Side-chain substitutions in a minibinder against a molybdate-binding protein

The site poses a problem of mixed chemistry: exposed strand backbone, small nonpolar patches and side chains of both charges lie close together. A binder must cover the nonpolar surface while replacing the hydrogen bonds that polar groups lose on leaving water. The target is the substrate-binding protein of a molybdate ABC transporter from Acidobacteriaceae, and the binder is a helical protein of 83 residues. All structures and binding effects described here are computed predictions, not measurements.

Target sequence: MAAAADLQPVLPPLLSEFESRSGIHAEASYQSSATLATQIINGAPFDIFMAADMSFPQRVIAAGLSEETQPIAYARGTLVLWARNDSRFRTLSMDALKEPALRSLAIANPEHAPYGRAAQSALMHLGLYDALKPKLVIAENIAQAAQFVESGNADLGLISLTSALSPRLRTSGHYVPVPQDAYPPILQGLVIVKRPSGTQAAHRFLDLLASPEVVHQLQVAGLASPK

Starting binder: MTELKKKLAIVERFAEELAKATTDEERRRPYIKLTNAINELQSAATAEVQRKINELKEKLGVNSAELDHKEQIEILRIIIAEQ

The two are predicted to dock like this:
Amino acid sequence: MAAAADLQPVLPPLLSEFESRSGIHAEASYQSSATLATQIINGAPFDIFMAADMSFPQRVIAAGLSEETQPIAYARGTLVLWARNDSRFRTLSMDALKEPALRSLAIANPEHAPYGRAAQSALMHLGLYDALKPKLVIAENIAQAAQFVESGNADLGLISLTSALSPRLRTSGHYVPVPQDAYPPILQGLVIVKRPSGTQAAHRFLDLLASPEVVHQLQVAGLASPK
Amino acid sequence: MTELKKKLAIVERFAEELAKATTDEERRRPYIKLTNAINELQSAATAEVQRKINELKEKLGVNSAELDHKEQIEILRIIIAEQ
Repeated sequence: MAAAADLQPVLPPLLSEFESRSGIHAEASYQSSATLATQIINGAPFDIFMAADMSFPQRVIAAGLSEETQPIAYARGTLVLWARNDSRFRTLSMDALKEPALRSLAIANPEHAPYGRAAQSALMHLGLYDALKPKLVIAENIAQAAQFVESGNADLGLISLTSALSPRLRTSGHYVPVPQDAYPPILQGLVIVKRPSGTQAAHRFLDLLASPEVVHQLQVAGLASPK
Repeated sequence: MTELKKKLAIVERFAEELAKATTDEERRRPYIKLTNAINELQSAATAEVQRKINELKEKLGVNSAELDHKEQIEILRIIIAEQ
């Protein structure tokens, strides 16, 4: 399957559960949603595309590569401001973005990654984008943005809640939510891709994904219900 | 730098494996391995290396979301050789 980079800390246990229940091997690639959409349109052998927005899966539908007429919303994402525990940002707030001593802020690429688009929108809404633009560290995807701030390659990061709650980042840093009214909702959608081998395995995975146990598991991992 | 070169070699090996696959079923695992190897190489980049990658893409006028694996690998090869 093709999975948005914010799913990297979340999806592996779900794939293991699917394999256990079904006997079907499941494996994922993690990239920005735009990159995955382009790969699928160019013939990449993926069965399911789980995106971090609703627009990139729509491109796969528009290319005639899915039986769906609209993407299936599976989650709502949350953008957070994250800092290492050993940084100067011991008491973290959105005001950290205004500090003159801030040298670098990691975000995912706003053109390719829905979380990067949300980060750019939030900075513009808060009136901070022009001042922060020269300090941005632009990552390929949201997982790399998280890696930059966790490794100290950036002082702060605007990353996914899924990354902040991952085992590695949960213990190495702390976060505050970005105000939700500062960015458009991150409604995350999926599509099932037409394959010569058929779509039965993909539909079985979708059934698992919709189960109450997995919906709860996603919520604990930082992915709210789509509503 | 040596870590980046090692990871690039892994990427190139999986690209060769993918090129050998001839059916949809044969392409599945090599495609996933290649994509994940590229992701691991990108995750090993420093912010400075990533900045150089972004600058090269802009100079070439490419939308990085529209790059295939071959084009992604070529850009990575160029920047890693400069390190």

The starting binder meets the target mainly through helices 2 and 3 and the loop that follows them. Each design is made from the baseline, meaning the best design so far, and its substitutions are carried forward only if it becomes the new baseline. Residues belong to the binder unless attributed to the target.

In Y31A/I32Y/I38S/I53A, the original Tyr31 of helix 2 lies against target Ala44, Pro45 and Phe46, and Ile32 against target Glu27. Ile38 and Ile53 only graze the surface. Built from the starting baseline, this variant is predicted to be much the weaker binder. It has no reliable modelled placement, so new contacts cannot be assigned. Losing the ring that covers the nonpolar patch is a plausible cause.

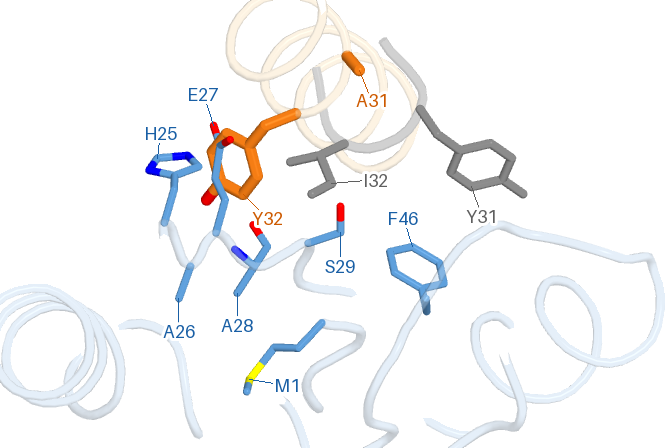
I32Y and Y31A, laid onto the earlier pose near target Glu27, Ser29 and Phe46, with old side chains gray, new ones orange and target residues blue. These views use one predicted model apiece and draw its polar contacts as dashes; the text goes by what most predictions agree on, which may be fewer bonds.

L34T/A47V/E66L replaces Leu34, which has no stable contact, Ala47 of helix 3, which meets target Val137 and Asn153, and loop residue Glu66, which skims target Thr38. In a word, the prediction is better, and this design becomes the baseline. Val47 additionally reaches target Phe148, although the backbone hydrogen bond to target Asn153 goes, and Leu66 rests on target Ala34 and Thr38. Added nonpolar burial at either position may explain the gain.

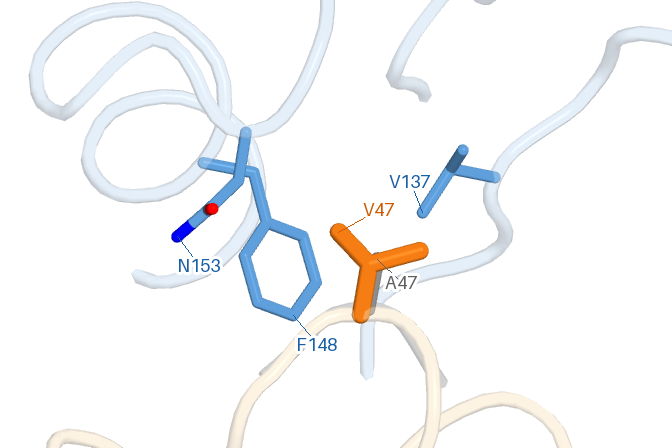
A47V with target Val137, Phe148 and Asn153.

I32H/T46S changes Ile32, which touches only target Glu27, and loop residue Thr46, at the fringe of target Phe148. The computed binding outlook is positive, and both substitutions are kept. His32 spreads across target Glu27, Ala28, Ser29 and Phe46 and hydrogen bonds to that serine, while Ser46 stays peripheral. Histidine is the likelier contributor, since a flat, polar ring can both cover a strand and bond to it.

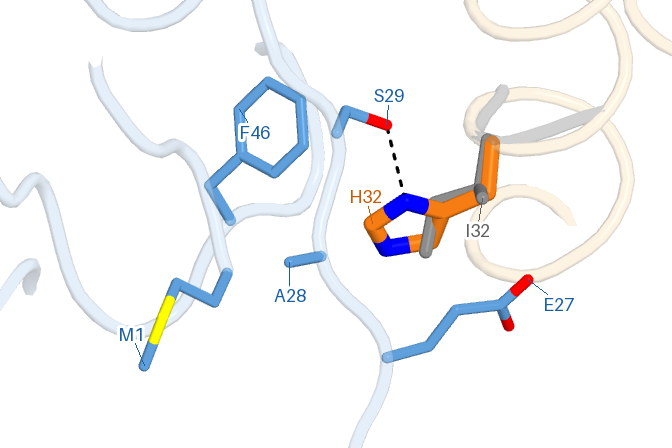
I32H with target Glu27, Ala28, Ser29 and Phe46.

H32T/S43R/L66N replaces that histidine, along with Ser43 near target Gln147 and Leu66 on target Thr38. As far as predicted binding goes, the combination is detrimental. Thr32 still bonds to target Ser29 but leaves target Ala28 and Phe46, Arg43 stays marginal, and Asn66 has no lasting contact. Asn39 also loses its hydrogen bonds to target Tyr30 and Gln31. Reduced coverage at positions 32 and 66 may contribute.

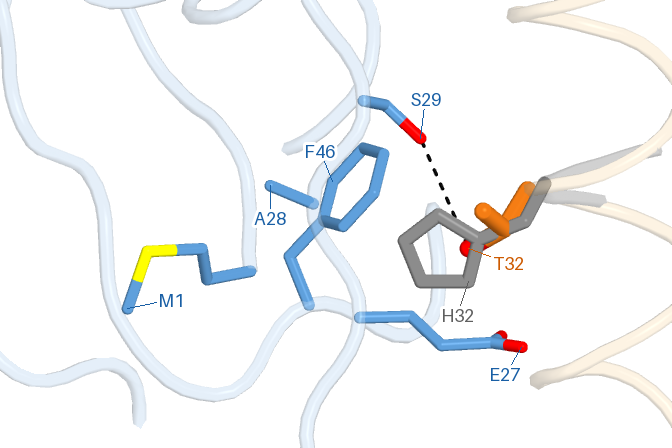
H32T with target Glu27, Ala28, Ser29 and Phe46.

D24Q/Y31V alters Asp24 of helix 2, which forms a salt bridge with target Arg195, and Tyr31, which now covers target Gln39 as well as the nonpolar patch. This pair tends to worsen modelled binding. Gln24 trades the salt bridge for a hydrogen bond to the backbone of target Gly43, and Val31 reaches only target Pro45 and Phe46. The missing charge, the smaller side chain or both could be responsible.

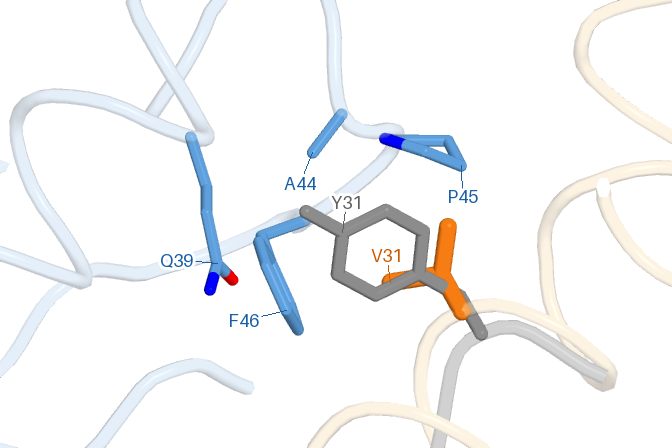
Y31V with target Gln39, Ala44, Pro45 and Phe46.

D24G/R27K/Y31W changes the same two residues plus Arg27, which bonds to the backbone of target Gly43 and lies along target Pro45. If tested, it is expected to come out behind the baseline. Trp31 retains the tyrosine's contacts and adds a hydrogen bond to target Gln39, whereas Gly24 and Lys27 hardly reach the target. The loss therefore seems more likely to arise at positions 24 or 27.

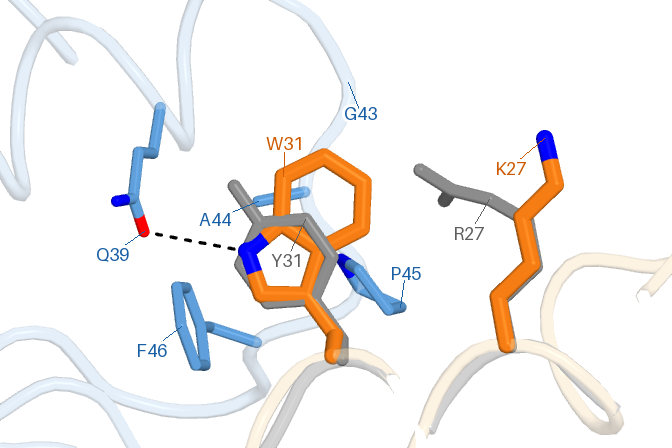
Y31W and R27K with target Gln39, Gly43, Pro45 and Phe46.

S43L/S64H/D68R involves Ser43 near target Gln147 and two loop residues: Ser64, which brushes target Glu111 and His112, and Asp68, which hydrogen bonds to target Asn42. The variant is predicted to be a weaker binder than the baseline. The Leu43 backbone bonds to target Gln147 and His64 to target His112, but Arg68 finds no partner. The salt bridge from Arg29 to target Glu27 also disappears, and the new contacts apparently do not repay such losses.

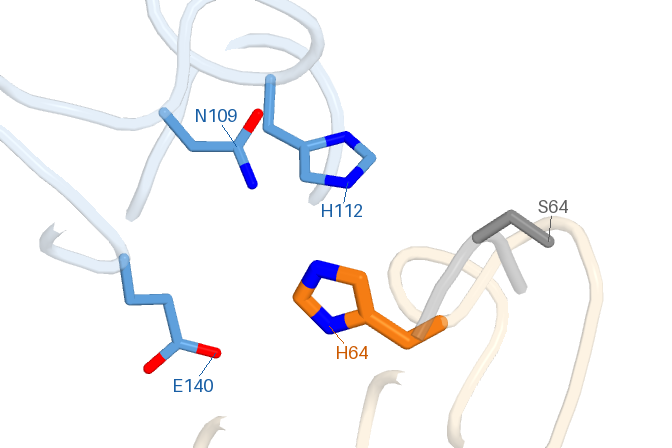
S64H with target Asn109, His112 and Glu140, the old binder laid onto the new pose.

R27E/H32F/L67Y/Q72K replaces Arg27 at target Gly43 and Pro45, His32 on the target strand, the peripheral Leu67, and Gln72 of helix 4, which bonds to target Gln31. In brief, the prediction is far worse. Lys72 keeps its bond and Tyr67 makes no stable contact. Phe32 covers the same residues as histidine but cannot bond to target Ser29, and Glu27 loses the bond to the target backbone. This suggests that coverage cannot stand in for polar pairing.

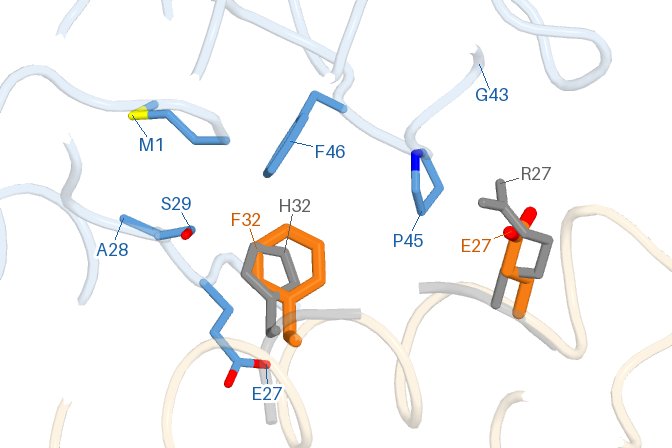
H32F and R27E with target Ser29, Gly43, Pro45 and Phe46.

H32T/Q50M/D68S changes His32 on the strand, Asp68 at target Asn42, and Gln50 of helix 3, which hydrogen bonds to target Glu140 and Gln144. For computed binding, the set is strongly detrimental. Thr32 retains only its bond to target Ser29, and Ser68 disengages. Met50 lies against target Gln144 and Phe148 without the amide's hydrogen bonds, so it may be covering polar groups while leaving them unsatisfied.

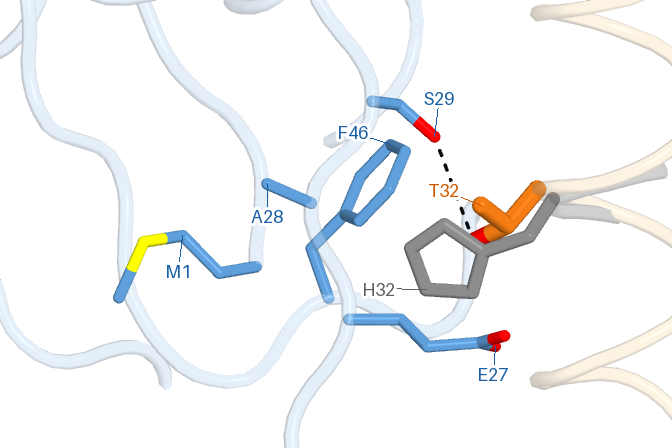
H32T with target Met1, Glu27, Ser29 and Phe46.

R29H/S43R/K57Y/N63D replaces Arg29 of helix 2 and Lys57 of helix 3, which form salt bridges with target Glu27 and Glu140 respectively. It also changes Ser43, near target Gln147, and Asn63, whose backbone bonds to target His112. The predicted outlook is positive, and this design becomes the baseline. His29 and Tyr57 each rest against their glutamate and hydrogen bond to it, Asp63 bonds to target His112, and Arg43 stays peripheral. His32 also gains contact with target Met1. Polar rings may suit these glutamates by combining bonding with surface contact, though no substitution is isolated.

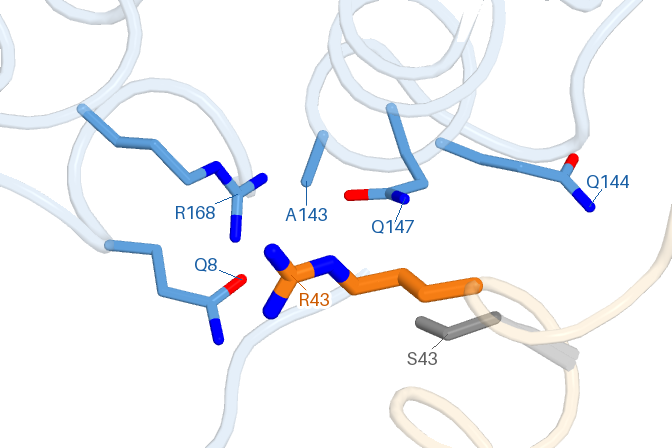
S43R with target Gln8, Ala143, Gln144 and Gln147.

D24K/H32N/N36E/R43E alters Asp24 at target Arg195, His32 on the strand, the peripheral Arg43, and Asn36, which bonds to the backbone of target Ala28 and Tyr30. This combination tends to worsen predicted binding greatly. Lys24 loses the salt bridge and Glu36 leaves the strand. Asn32 bonds to target Glu27 and Ser29 but covers less, and Glu43 settles against target Gln147. The charge reversal at position 24 and the lost amide at position 36 are both plausible causes.

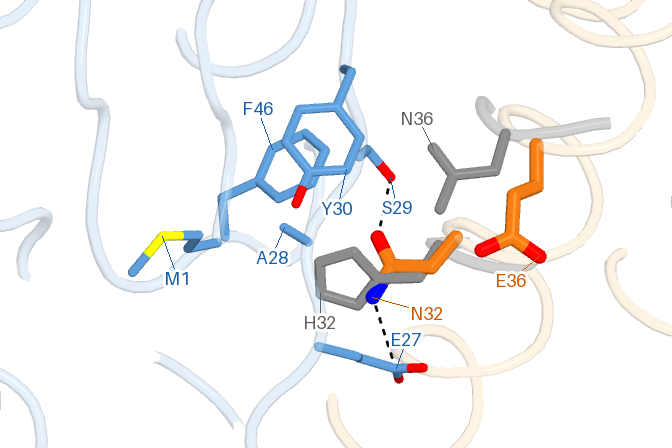
H32N and N36E with target Glu27, Ala28, Ser29 and Tyr30.

Y31K/R43S/D63T replaces Tyr31 on the nonpolar patch, the lightly engaged Arg43, and Asp63 at target His112. If tested, it is expected to fall far behind the baseline. Lys31 touches the same residues as tyrosine, Ser43 remains marginal, and Thr63 loses the hydrogen bond. The contacts alone hardly explain so large a drop, but a flexible, charged chain is probably a poor replacement for a ring on a nonpolar surface.

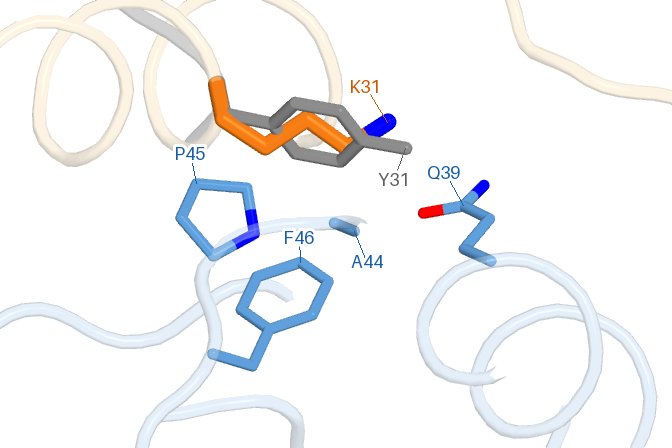
Y31K with target Gln39, Ala44, Pro45 and Phe46.

R28E/V47I/N54E changes Arg28, which pairs with target Asp47 and bonds to target Ser197 while sitting near the like charge of target Arg195. It also changes Val47, on target Val137 and Phe148, and Asn54, which bonds to the backbone of target Ile138. In a word, the prediction is worse. Glu28 pairs with target Arg195 but now faces the like charge of target Asp47. Ile47 additionally reaches target Ala154, while Glu54 loses the backbone bond. Exchanging one repulsion for another while shedding hydrogen bonds probably outweighs the added contact.

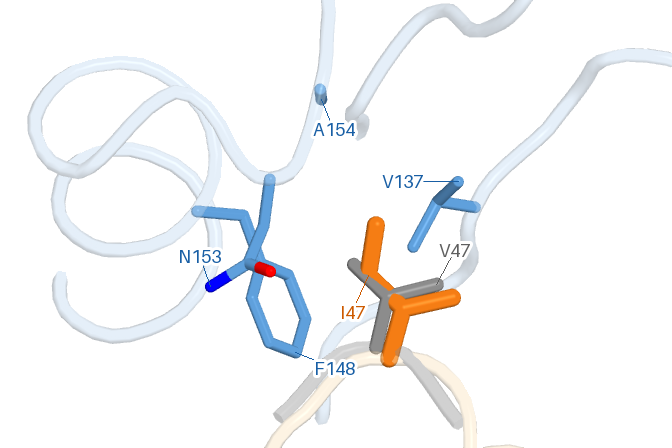
V47I with target Val137, Phe148, Asn153 and Ala154.

H32L/I38N replaces His32, which bonds to target Ser29 and the backbone of target Met1, and Ile38, which skims target Gln31. The variant is computed to be much the weaker binder. Leu32 covers the strand and target Phe46 without hydrogen bonding, and Asn38 makes no stable contact. The lost bonds are a likely cause, although a polar residue at position 38 might also unsettle the binder's own fold.

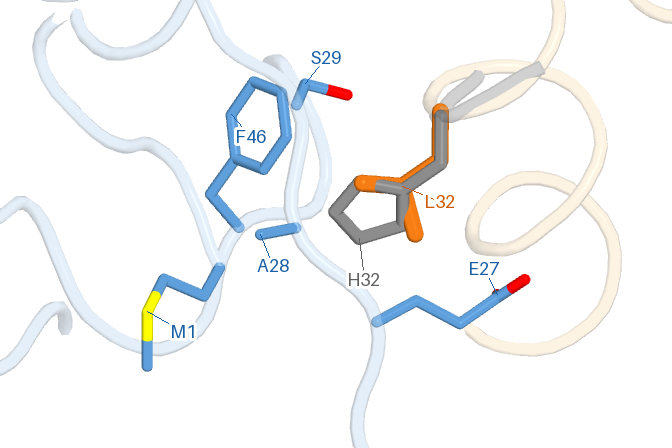
H32L with target Met1, Glu27, Ser29 and Phe46.

R27K/Y31W/H32T changes Arg27 at target Gly43, Tyr31 on the nonpolar patch and His32 on the strand. The predicted outlook is about neutral, and the baseline stands. Lys27 largely withdraws, Trp31 covers the patch and bonds to target Gln39, and Thr32 keeps a bond to target Ser29. Neither Arg27 nor His32 thus appears indispensable, though tryptophan may be compensating. The earlier losses with these substitutions may owe much to their companions, such as D24G, L66N or Q50M.

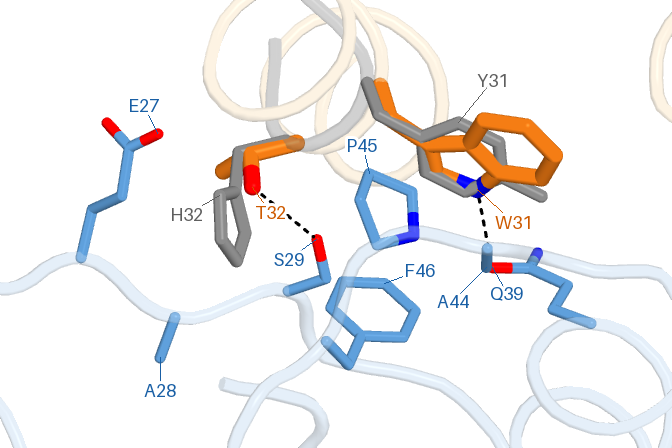
Y31W and H32T with target Ser29, Gln39, Pro45 and Phe46.

P30A/H32F/R43A/E58K replaces His32 on the strand, the peripheral Arg43, and Pro30 and Glu58, neither of which has a lasting target contact. As far as modelled binding goes, it is strongly detrimental. Ala30 and Lys58 stay off the interface and Ala43 is marginal. Phe32 again gives coverage without hydrogen bonds, and Arg27 loses its hold on target Gly43 and Pro45. The nonpolar ring is a recurring suspect, although removing proline could also reshape helix 2.

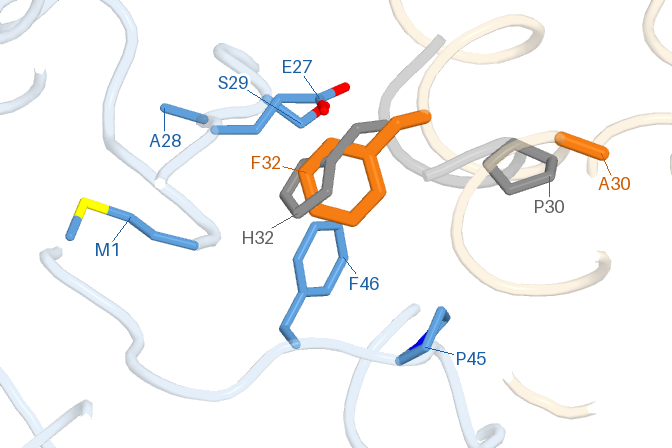
H32F and P30A with target Glu27, Ser29, Pro45 and Phe46.

The best design overall combines L34T/A47V/E66L, I32H/T46S and R29H/S43R/K57Y/N63D. It is predicted to bind far better than the starting binder, and its interface is modelled with confidence.

Final binder: MTELKKKLAIVERFAEELAKATTDEERRHPYHKTTNAINELQRAASVEVQRKINELYEKLGVDSALLDHKEQIEILRIIIAEQ

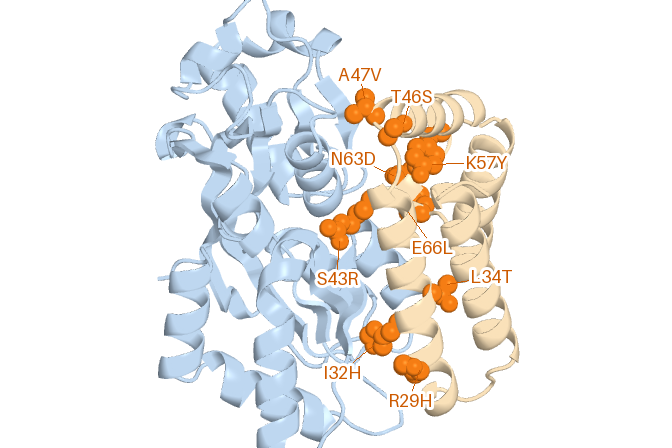
The whole final complex, with the target pale blue, the binder pale orange and side chains that differ from the start as orange spheres.

Because substitutions always come in groups, the preference at each position is an inference. On helix 2, the predictions favor an aromatic residue at position 31 over target Ala44, Pro45 and Phe46, and a hydrogen-bonding residue at position 32 against target Ser29. Histidine there both bonds and covers, while threonine is tolerated in one combination. Around these they favor an acid at 24 for target Arg195, arginine at 28 for target Asp47, and a neutral amide at 36 for the target's strand backbone. On helix 3, they favor a small branched nonpolar residue at 47 beside target Val137 and Phe148, and amides at 50 and 54. Polar rings at 29 and 57 facing target glutamates, and a partner for target His112 at 63, also accompany improvement.

The predictions disfavor designs with a small or charged residue at 31, phenylalanine or leucine at 32, no acid at 24, or glutamate or methionine in place of the bonding amides. Overall, they favor added surface coverage where the target's polar groups keep their partners.